Mutating a nanobody against a HEAT repeat protein

Our target is a HEAT repeat domain-containing protein: MKMIKKMAFGLFLSWFLICTGCGGDKYPTEMTLEDAPETIAEAFKDEKNSNIKSMANRATQLLKAKNYTSAHGVLKQLMSLPDLNSDQRDLIAGGLMVVAENLQSAAEQGNAAAGQYLKMQSFGK

Our starting binder is a nanobody: QVQLVESGGGLVQPGGSLRLSCAASGFTLEDEWSTWVRQAPGKGPEWIAVIFSSGYIYRTDSTKGRFTISRDNAKNTLYLQMTSLKPEDTALYYCAKAGVGVLGLELAYRGPGTQVTVSS

Backbone model:
């Protein structure tokens, strides 16, 4: 009796999570590193400027590949472009924040590439 | 004239809650990127959370789930709701207007801060 109830409970939880994930929202209200590639891709889905669209696609590819130093660089370049709408600007800024937090944590844990990237960014000032 | 004034800090026991407020004048919070930053003794500044003009939010991992940023556009006031406070949350808390910087965002203007002390 106890094992049957546990199995039934687990099945309901899985079904509930699947259904909530099928909602129609374009992107979440909070940026996370895990969600960043899809969130940024959605914000640029209907972008008509081919240069902007291409840079957004490259950023999402680098984020998916977890190449955060290169992703940070491309996101900065994208942020500097004119004619982004407010959603695009806000989501790129959110992406920069979550990527920078990851790079800072990695550098503190001894990742040499992250540390050198952050040092090079600070030196330019 | 841009001005940011924080309030709501104080002494609280571990596990307690506080709500910080930041009254803005001279500009409209809804038009800006607004943030809470803290600085503990002997440490550098730490971004806590950002609310963007569109209402999207970033929160740092260290306080995620315990601290929530919000904005009341009618009162032109920024909030930080803090729960489950720990001694390591002891710091001076600032609100600030953010802009684009070298690593993503940088502080443009900030207030004088409000002290939060978590101690039994």
């Amino acid at each position: 009796m106890k094992m049957i109830k546990k199995m039934a409970f687990g099945l309901f939880l899985s079904w509930f999570l699947i259904c909530t994930g099928c909602g129609g929202d374009k992107y979440p209200t909070e940026m996370t590193l895990e969600d960043a590639p899809e969130t940024i891709a959605e914000a640029f889905k209907d972008e008509k400027n081919s240069n902007i669209k291409s840079m957004a696609n490259r950023a999402t590819q680098l984020l998916k590949a977890k190449n955060y130093t290169s992703a940070h660089g491309v996101l900065k370049q994208l942020m500097s472009l004119p004619d982004l709408n407010s959603d695009q600007r806000d989501l790129i800024a959110g992406g920069l924040m979550v990527v920078a937090e990851n790079l800072q944590s990695a550098a503190e844990q001894g990742n040499a590439a992250a540390g050198q990237y952050l040092k090079m960014q600070s030196f330019g000032k | 004239q841009v001005q940011l004034v924080e309030s709501g800090g104080g002494l609280v026991q571990p596990g307690g809650s506080l709500r910080l407020s930041c009254a803005a004048s001279g500009f409209t919070l809804e038009d800006e990127w607004s943030t809470w930053v803290r600085q503990a003794p002997g440490k550098g500044p730490e971004w806590i959370a950002v609310i963007f003009s569109s209402g999207y939010i970033y929160r740092t991992d260290s306080t995620k789930g315990r601290f929530t940023i919000s904005r009341d556009n009618a009162k032109n006031t920024l909030y930080l709701q803090m729960t489950s406070l720990k001694p390591e949350d002891t710091a001076l808390y600032y609100c600030a207007k953010a802009g684009v910087g070298v690593l993503g965002l940088e502080l443009a203007y900030r207030g004088p801060g409000t002290q939060v002390t978590v101690s039994s």

The site is mostly helical. The binder's Trp33 and Phe52 sit around target Asp90 and Ala93, CDR2 runs alongside the target loop from Thr29 to Met31, and CDR3 reaches toward target His72 and Lys125. Numbering is sequential along each chain, and mutations always belong to the binder. Every structure and outcome here comes from computation, with nothing measured at the bench. We compare each mutant with the parent, the best design so far.

We begin with W33Q+Y56Q, a large predicted regression. In the parent, Trp33 in CDR1 lies against target Met79 and Ala93 and hydrogen-bonds to Asp90, while the binder's Tyr56 meets target Tyr27, Thr29 and Leu91. Glutamines probably cannot replace that much aromatic surface, though the mutant cannot be placed reliably.

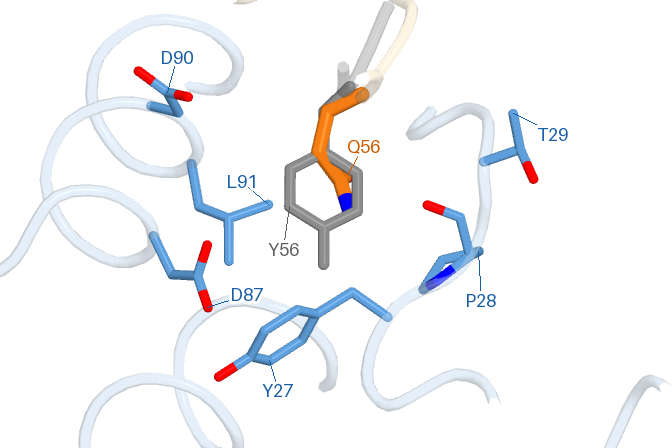
Y56Q, old side chain gray and new orange, with target Tyr27, Thr29 and Leu91 in blue. Throughout, dashed lines are the polar contacts of just the one model drawn; the text follows the consensus of the predictions, so the two can differ.

We try S53N+Y58D+R59K in CDR2, and predicted binding drops sharply, leaving no trustworthy complex. The parent's Tyr58 covers target Met97 and Val98 and hydrogen-bonds to Glu101, which an aspartate might repel. Lysine may also disturb the salt bridge from binder Arg59 to target Glu30.

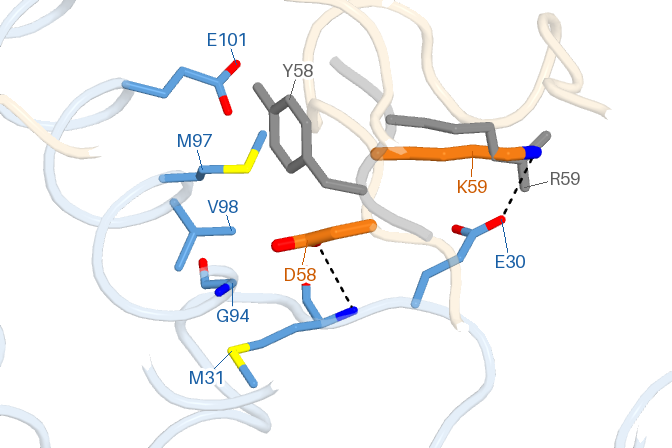
Y58D and R59K with target Glu30, Met97 and Glu101.

The short version for F52R+L103T+L105M: likely much worse binding. The binder's Phe52 rests on target Asp90, Ala93 and Gly94, a flat patch that plausibly prefers a ring to arginine. But the CDR3 leucines touching target Leu118 and Met97 change too, and the new arrangement is uncertain.

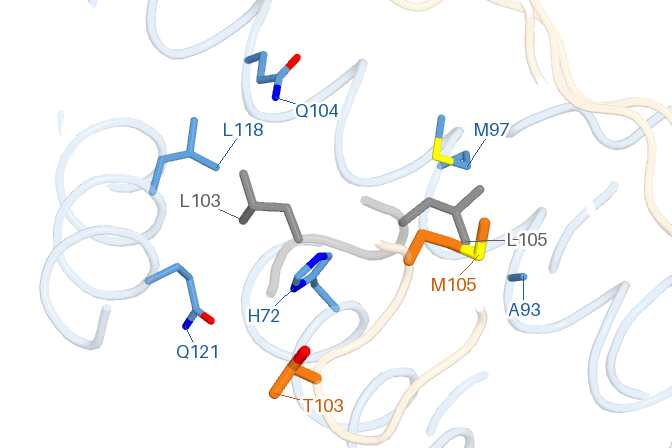
L103T and L105M, overlaid on the parent's pose, near target Met97 and Leu118.

Taken together, S54G+G55I+L103W appears to disfavor binding strongly. Glycine removes the hydroxyl that binder Ser54 offers target Asp90, and tryptophan may crowd target Leu118 and Gln121. Without a dependable structure, these remain guesses.

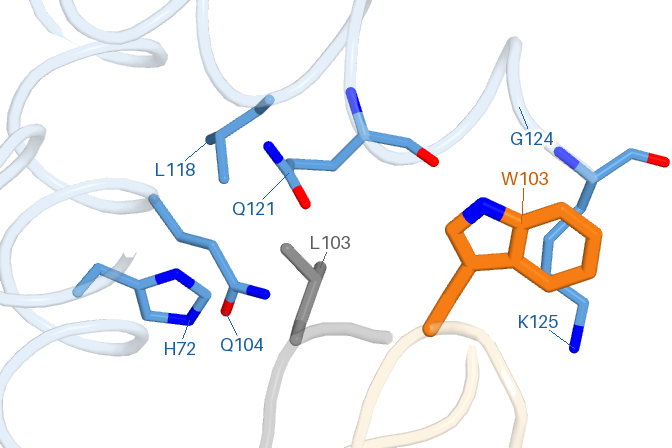
L103W, overlaid on the parent's pose, near target His72, Leu118 and Gln121.

F52R+G104W+L105I is a large computed step backward, with no settled placement. The binder again loses its Phe52 ring, and a bulky tryptophan replaces Gly104, which only grazes target Leu96. Either could spoil the fit.

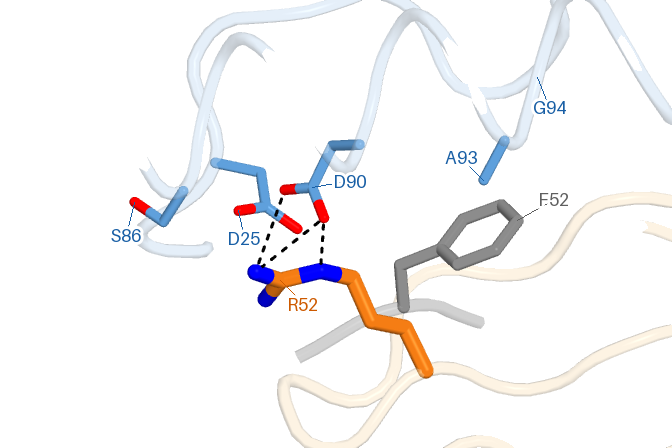
F52R with target Asp90, Ala93 and Gly94.

With S53N+Y56W+L105A, modelled binding falls. The binder's Trp56 spreads across the target loop and Leu91, but Asn53 makes only glancing contact and Ala105 hardly reaches target Met97. Binder Ile57 also loses its backbone hydrogen bonds to target Thr29 and Met31, and binder Val102 its bond to target Lys76. Extra surface apparently cannot repay those losses.

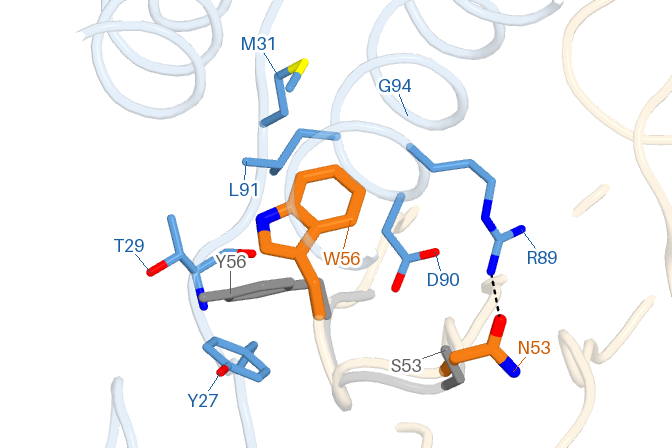
Y56W and S53N with target Thr29, Met31 and Asp90.

In short, Y56S+V102H+E106Y likely binds far worse, and its position is unresolved. Serine gives up the ring against target Leu91, while histidine alters a contact with target Gln121 and Lys125. The binder's Glu106 has no steady partner to lose.

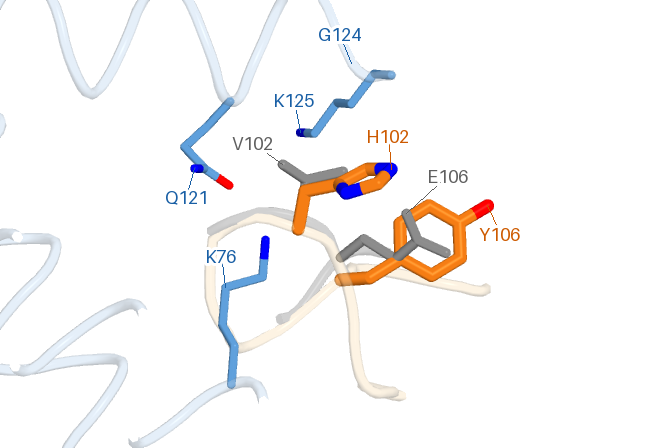
V102H and E106Y with target Lys76, Gln121 and Lys125.

F52Y+Y58I+L103D appears to weaken predicted binding greatly, and no reliable complex emerges. Isoleucine cannot supply tyrosine's hydrogen bond to target Glu101, and aspartate would put a charge beside target Leu118. Both seem costly.

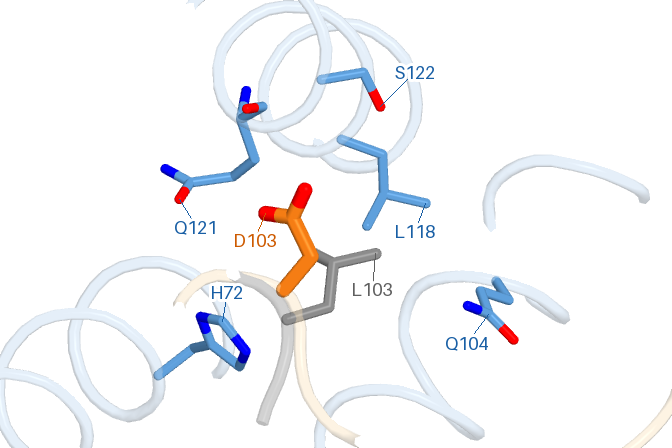
L103D, overlaid on the parent's pose, near target His72 and Leu118.

V102S+L107I is a predicted improvement and becomes the parent. In CDR3, Ser102 keeps the backbone bond to target Lys76 and the contact with Lys125, but leaves Gln121. A small polar residue may suit these lysines. The binder's Ile107 makes no steady contact, while its Leu105 now reaches target Ala93.

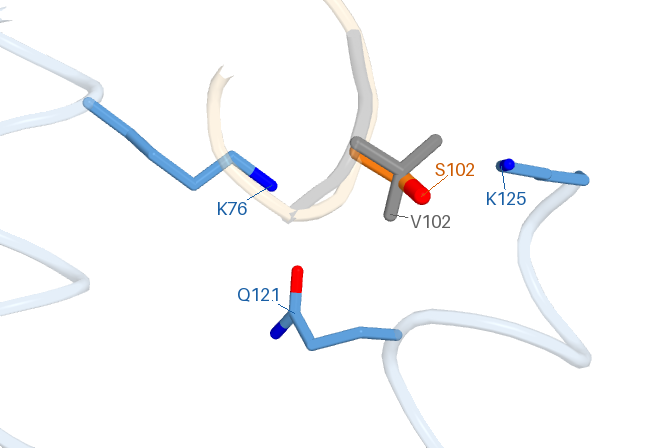
V102S with target Lys76, Gln121 and Lys125.

We try F52N+R59L+V100M, and computed binding drops steeply. The binder shifts: its Asn52 hydrogen-bonds to target Asp90 but no longer covers the helix, and its Trp33 loses its own bond to that aspartate. The salt bridge to target Glu30 goes too. New contacts from binder Met100 to target Ala93, Leu96 and Met97 evidently do not compensate.

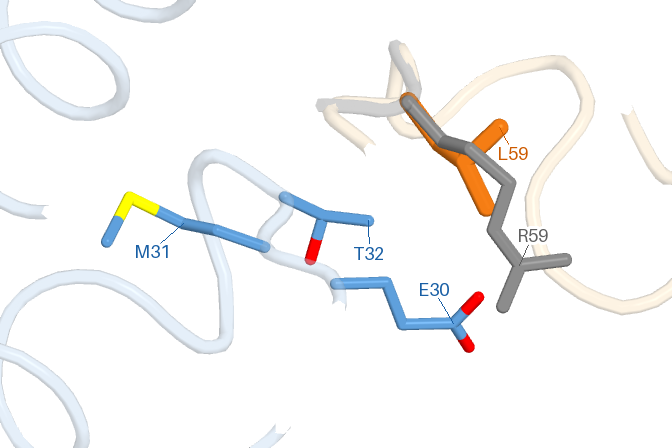
R59L near target Glu30 and Met31, with the parent overlaid on the new pose.

For S54T+I57L+L103T, the answer is likely better binding, and we carry all three forward. Binder Thr54 retains its hydrogen bonds to target Asp90 and now nestles against Ser86 and Asp90, plausibly through its added methyl. Binder Leu57 keeps the backbone bond to target Thr29 but not Met31. In CDR3, Thr103 trades target His72 and Gln121 for Lys125. So L103T, seen earlier in a losing combination, is at least tolerated here.

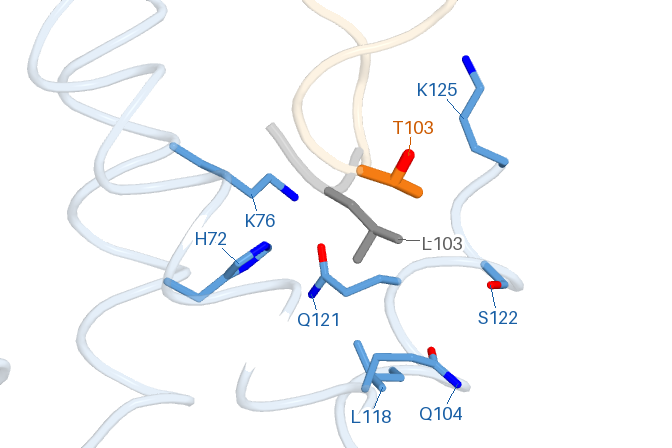
L103T with target His72, Gln121 and Lys125.

As a set, W33K+Y58H+T103F appears strongly unfavorable, yielding no credible placement. Lysine replaces the indole lying against target Met79, Arg89 and Ala93, and could repel that arginine. Histidine offers target Met97 and Val98 less surface than tyrosine does.

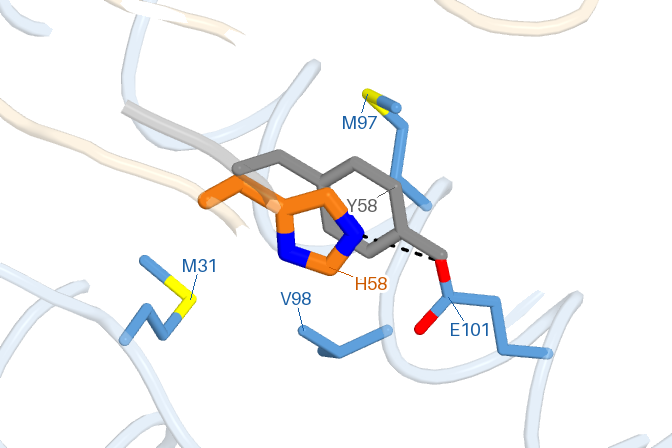
Y58H with target Met97, Val98 and Glu101.

G55Y+Y56N is a large predicted regression. The binder's new Tyr55 finds target Tyr27, but its Asn56 merely brushes the loop, surrendering close contact with target Glu30, Met31 and Leu91. This suggests that position 56 needs nonpolar bulk.

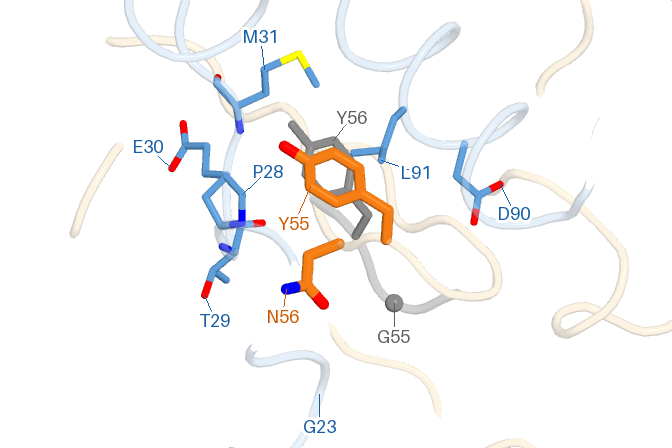
Y56N and G55Y with target Thr29, Met31 and Leu91.

With S53N+E106W, modelled binding falls a long way. Binder Asn53 keeps its backbone bond to target Asp90, but its side chain switches to target Arg89. Binder Trp106 finds no steady partner, and neighboring Leu105 leaves target Met79. These modest changes do not fully explain the size of the loss.

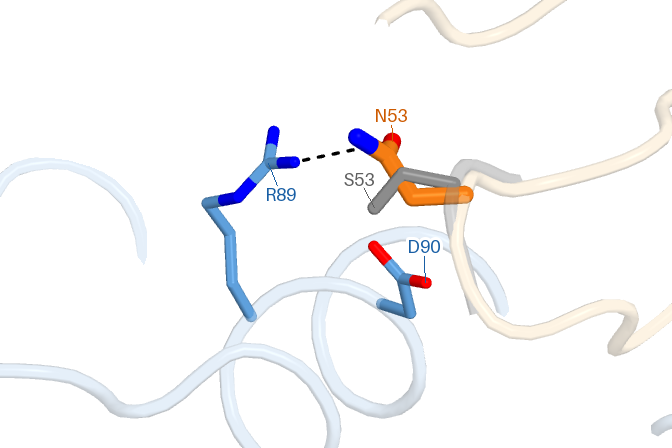
S53N with target Arg89 and Asp90.

The short version for S53E+Y56L+G104T: likely better binding, and a new parent. Binder Leu56 fits against target Glu30, Met31, Asp90 and Leu91, so a ring seems unnecessary there. Binder Thr104 gains contact with target Met97, and backbone bonds to target Met31 and His72 return. Binder Glu53 hydrogen-bonds to target Ser86, though it sits near the like-charged Asp90. We cannot credit any one mutation.

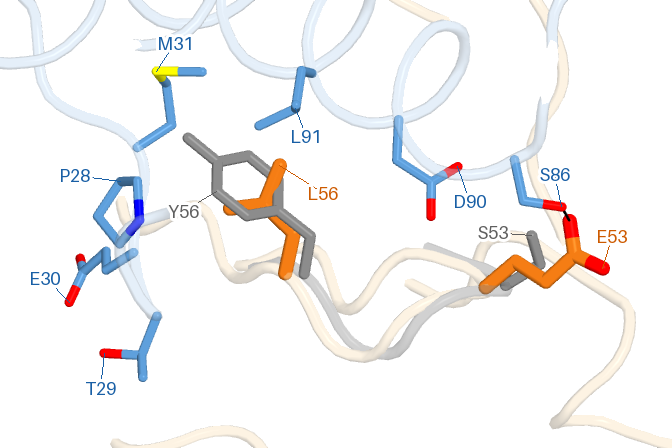
Y56L and S53E with target Met31, Ser86, Asp90 and Leu91.

Taken together, F52Y+T54S+R59K appears to hurt predicted binding badly. Binder Tyr52 adds hydrogen bonds to the target backbone at Ala93 and Gly94. However, serine loses threonine's snug fit against target Ser86, Asp87 and Asp90, and lysine drops the salt bridge to target Glu30. Even conservative swaps can remove useful contacts.

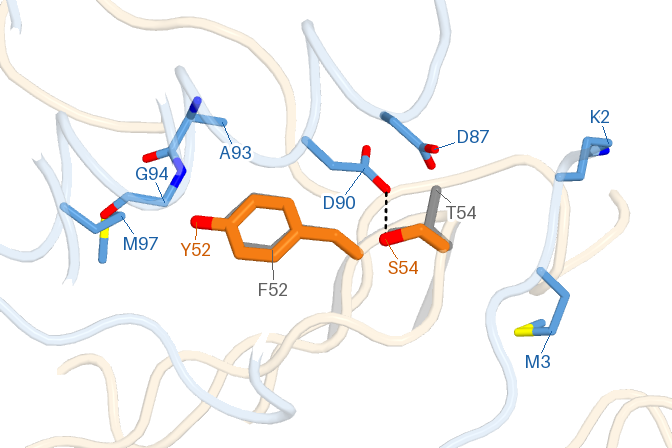
F52Y and T54S with target Asp90, Ala93 and Gly94.

F52K+R59Y+S102W is a large computed setback, with the binder's placement uncertain. It removes the ring over target Ala93 and Gly94 and the charge facing Glu30, while adding bulk beside target Lys76. Any of these could contribute.

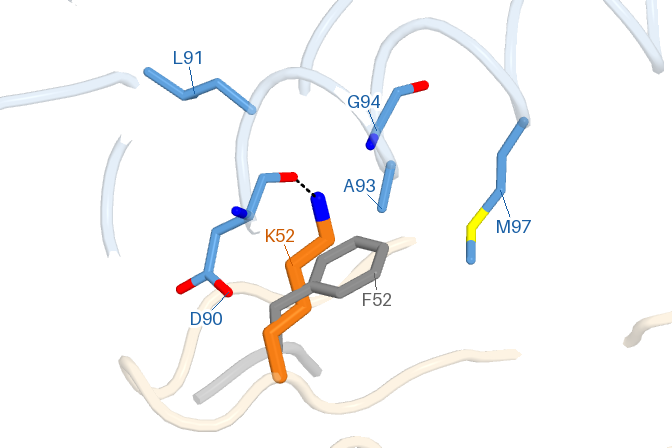
F52K with target Asp90, Ala93 and Gly94.

We try L57I+V100K, and predicted binding drops. Binder Ile57 makes the same contacts as leucine, so suspicion falls on Lys100, which abandons target Met79 and brings a positive charge near target Arg89. Hydrogen bonds to target Lys76 and Glu101 are also lost.

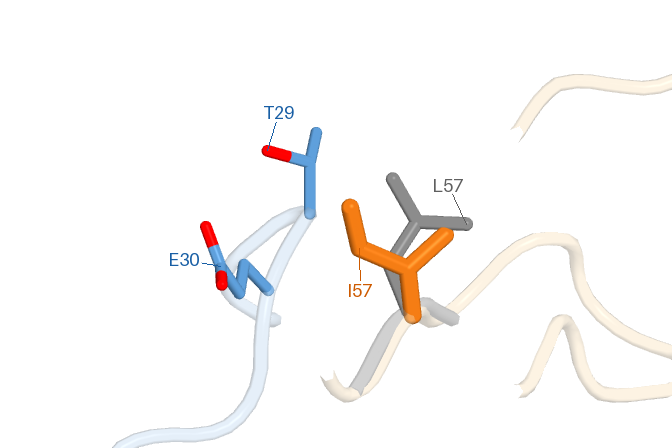
L57I with target Thr29 and Glu30.

The best design carries S53E+S54T+Y56L+I57L+V102S+L103T+G104T+L107I and is predicted to bind far better than the start, with a confidently modelled interface: QVQLVESGGGLVQPGGSLRLSCAASGFTLEDEWSTWVRQAPGKGPEWIAVIFETGLLYRTDSTKGRFTISRDNAKNTLYLQMTSLKPEDTALYYCAKAGVGSTTLEIAYRGPGTQVTVSS

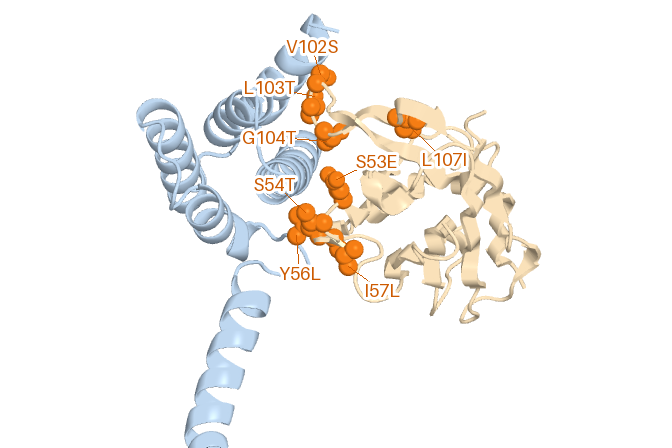
The final complex, target pale blue and binder pale orange, with mutated side chains as orange spheres.

So what does this target want? The predictions favor keeping the binder's aromatic Trp33, Phe52 and Tyr58 along the target helix from Arg89 to Glu101. In CDR2, they favor threonine at 54 to bond with target Asp90, nonpolar leucine at 56 against target Met31 and Leu91, backbone pairing between 57 and the target loop, and arginine at 59 opposite target Glu30. In CDR3, they favor small polar residues from 102 to 104, flanked by nonpolar Val100 and Leu105 against target Met79 and Met97.

They disfavor combinations that replace those central rings, leave a small polar residue at 56, put bulky rings at 102 to 104, or bring positive charge near target Arg89. Because every mutant changes several positions, each of these preferences remains an inference.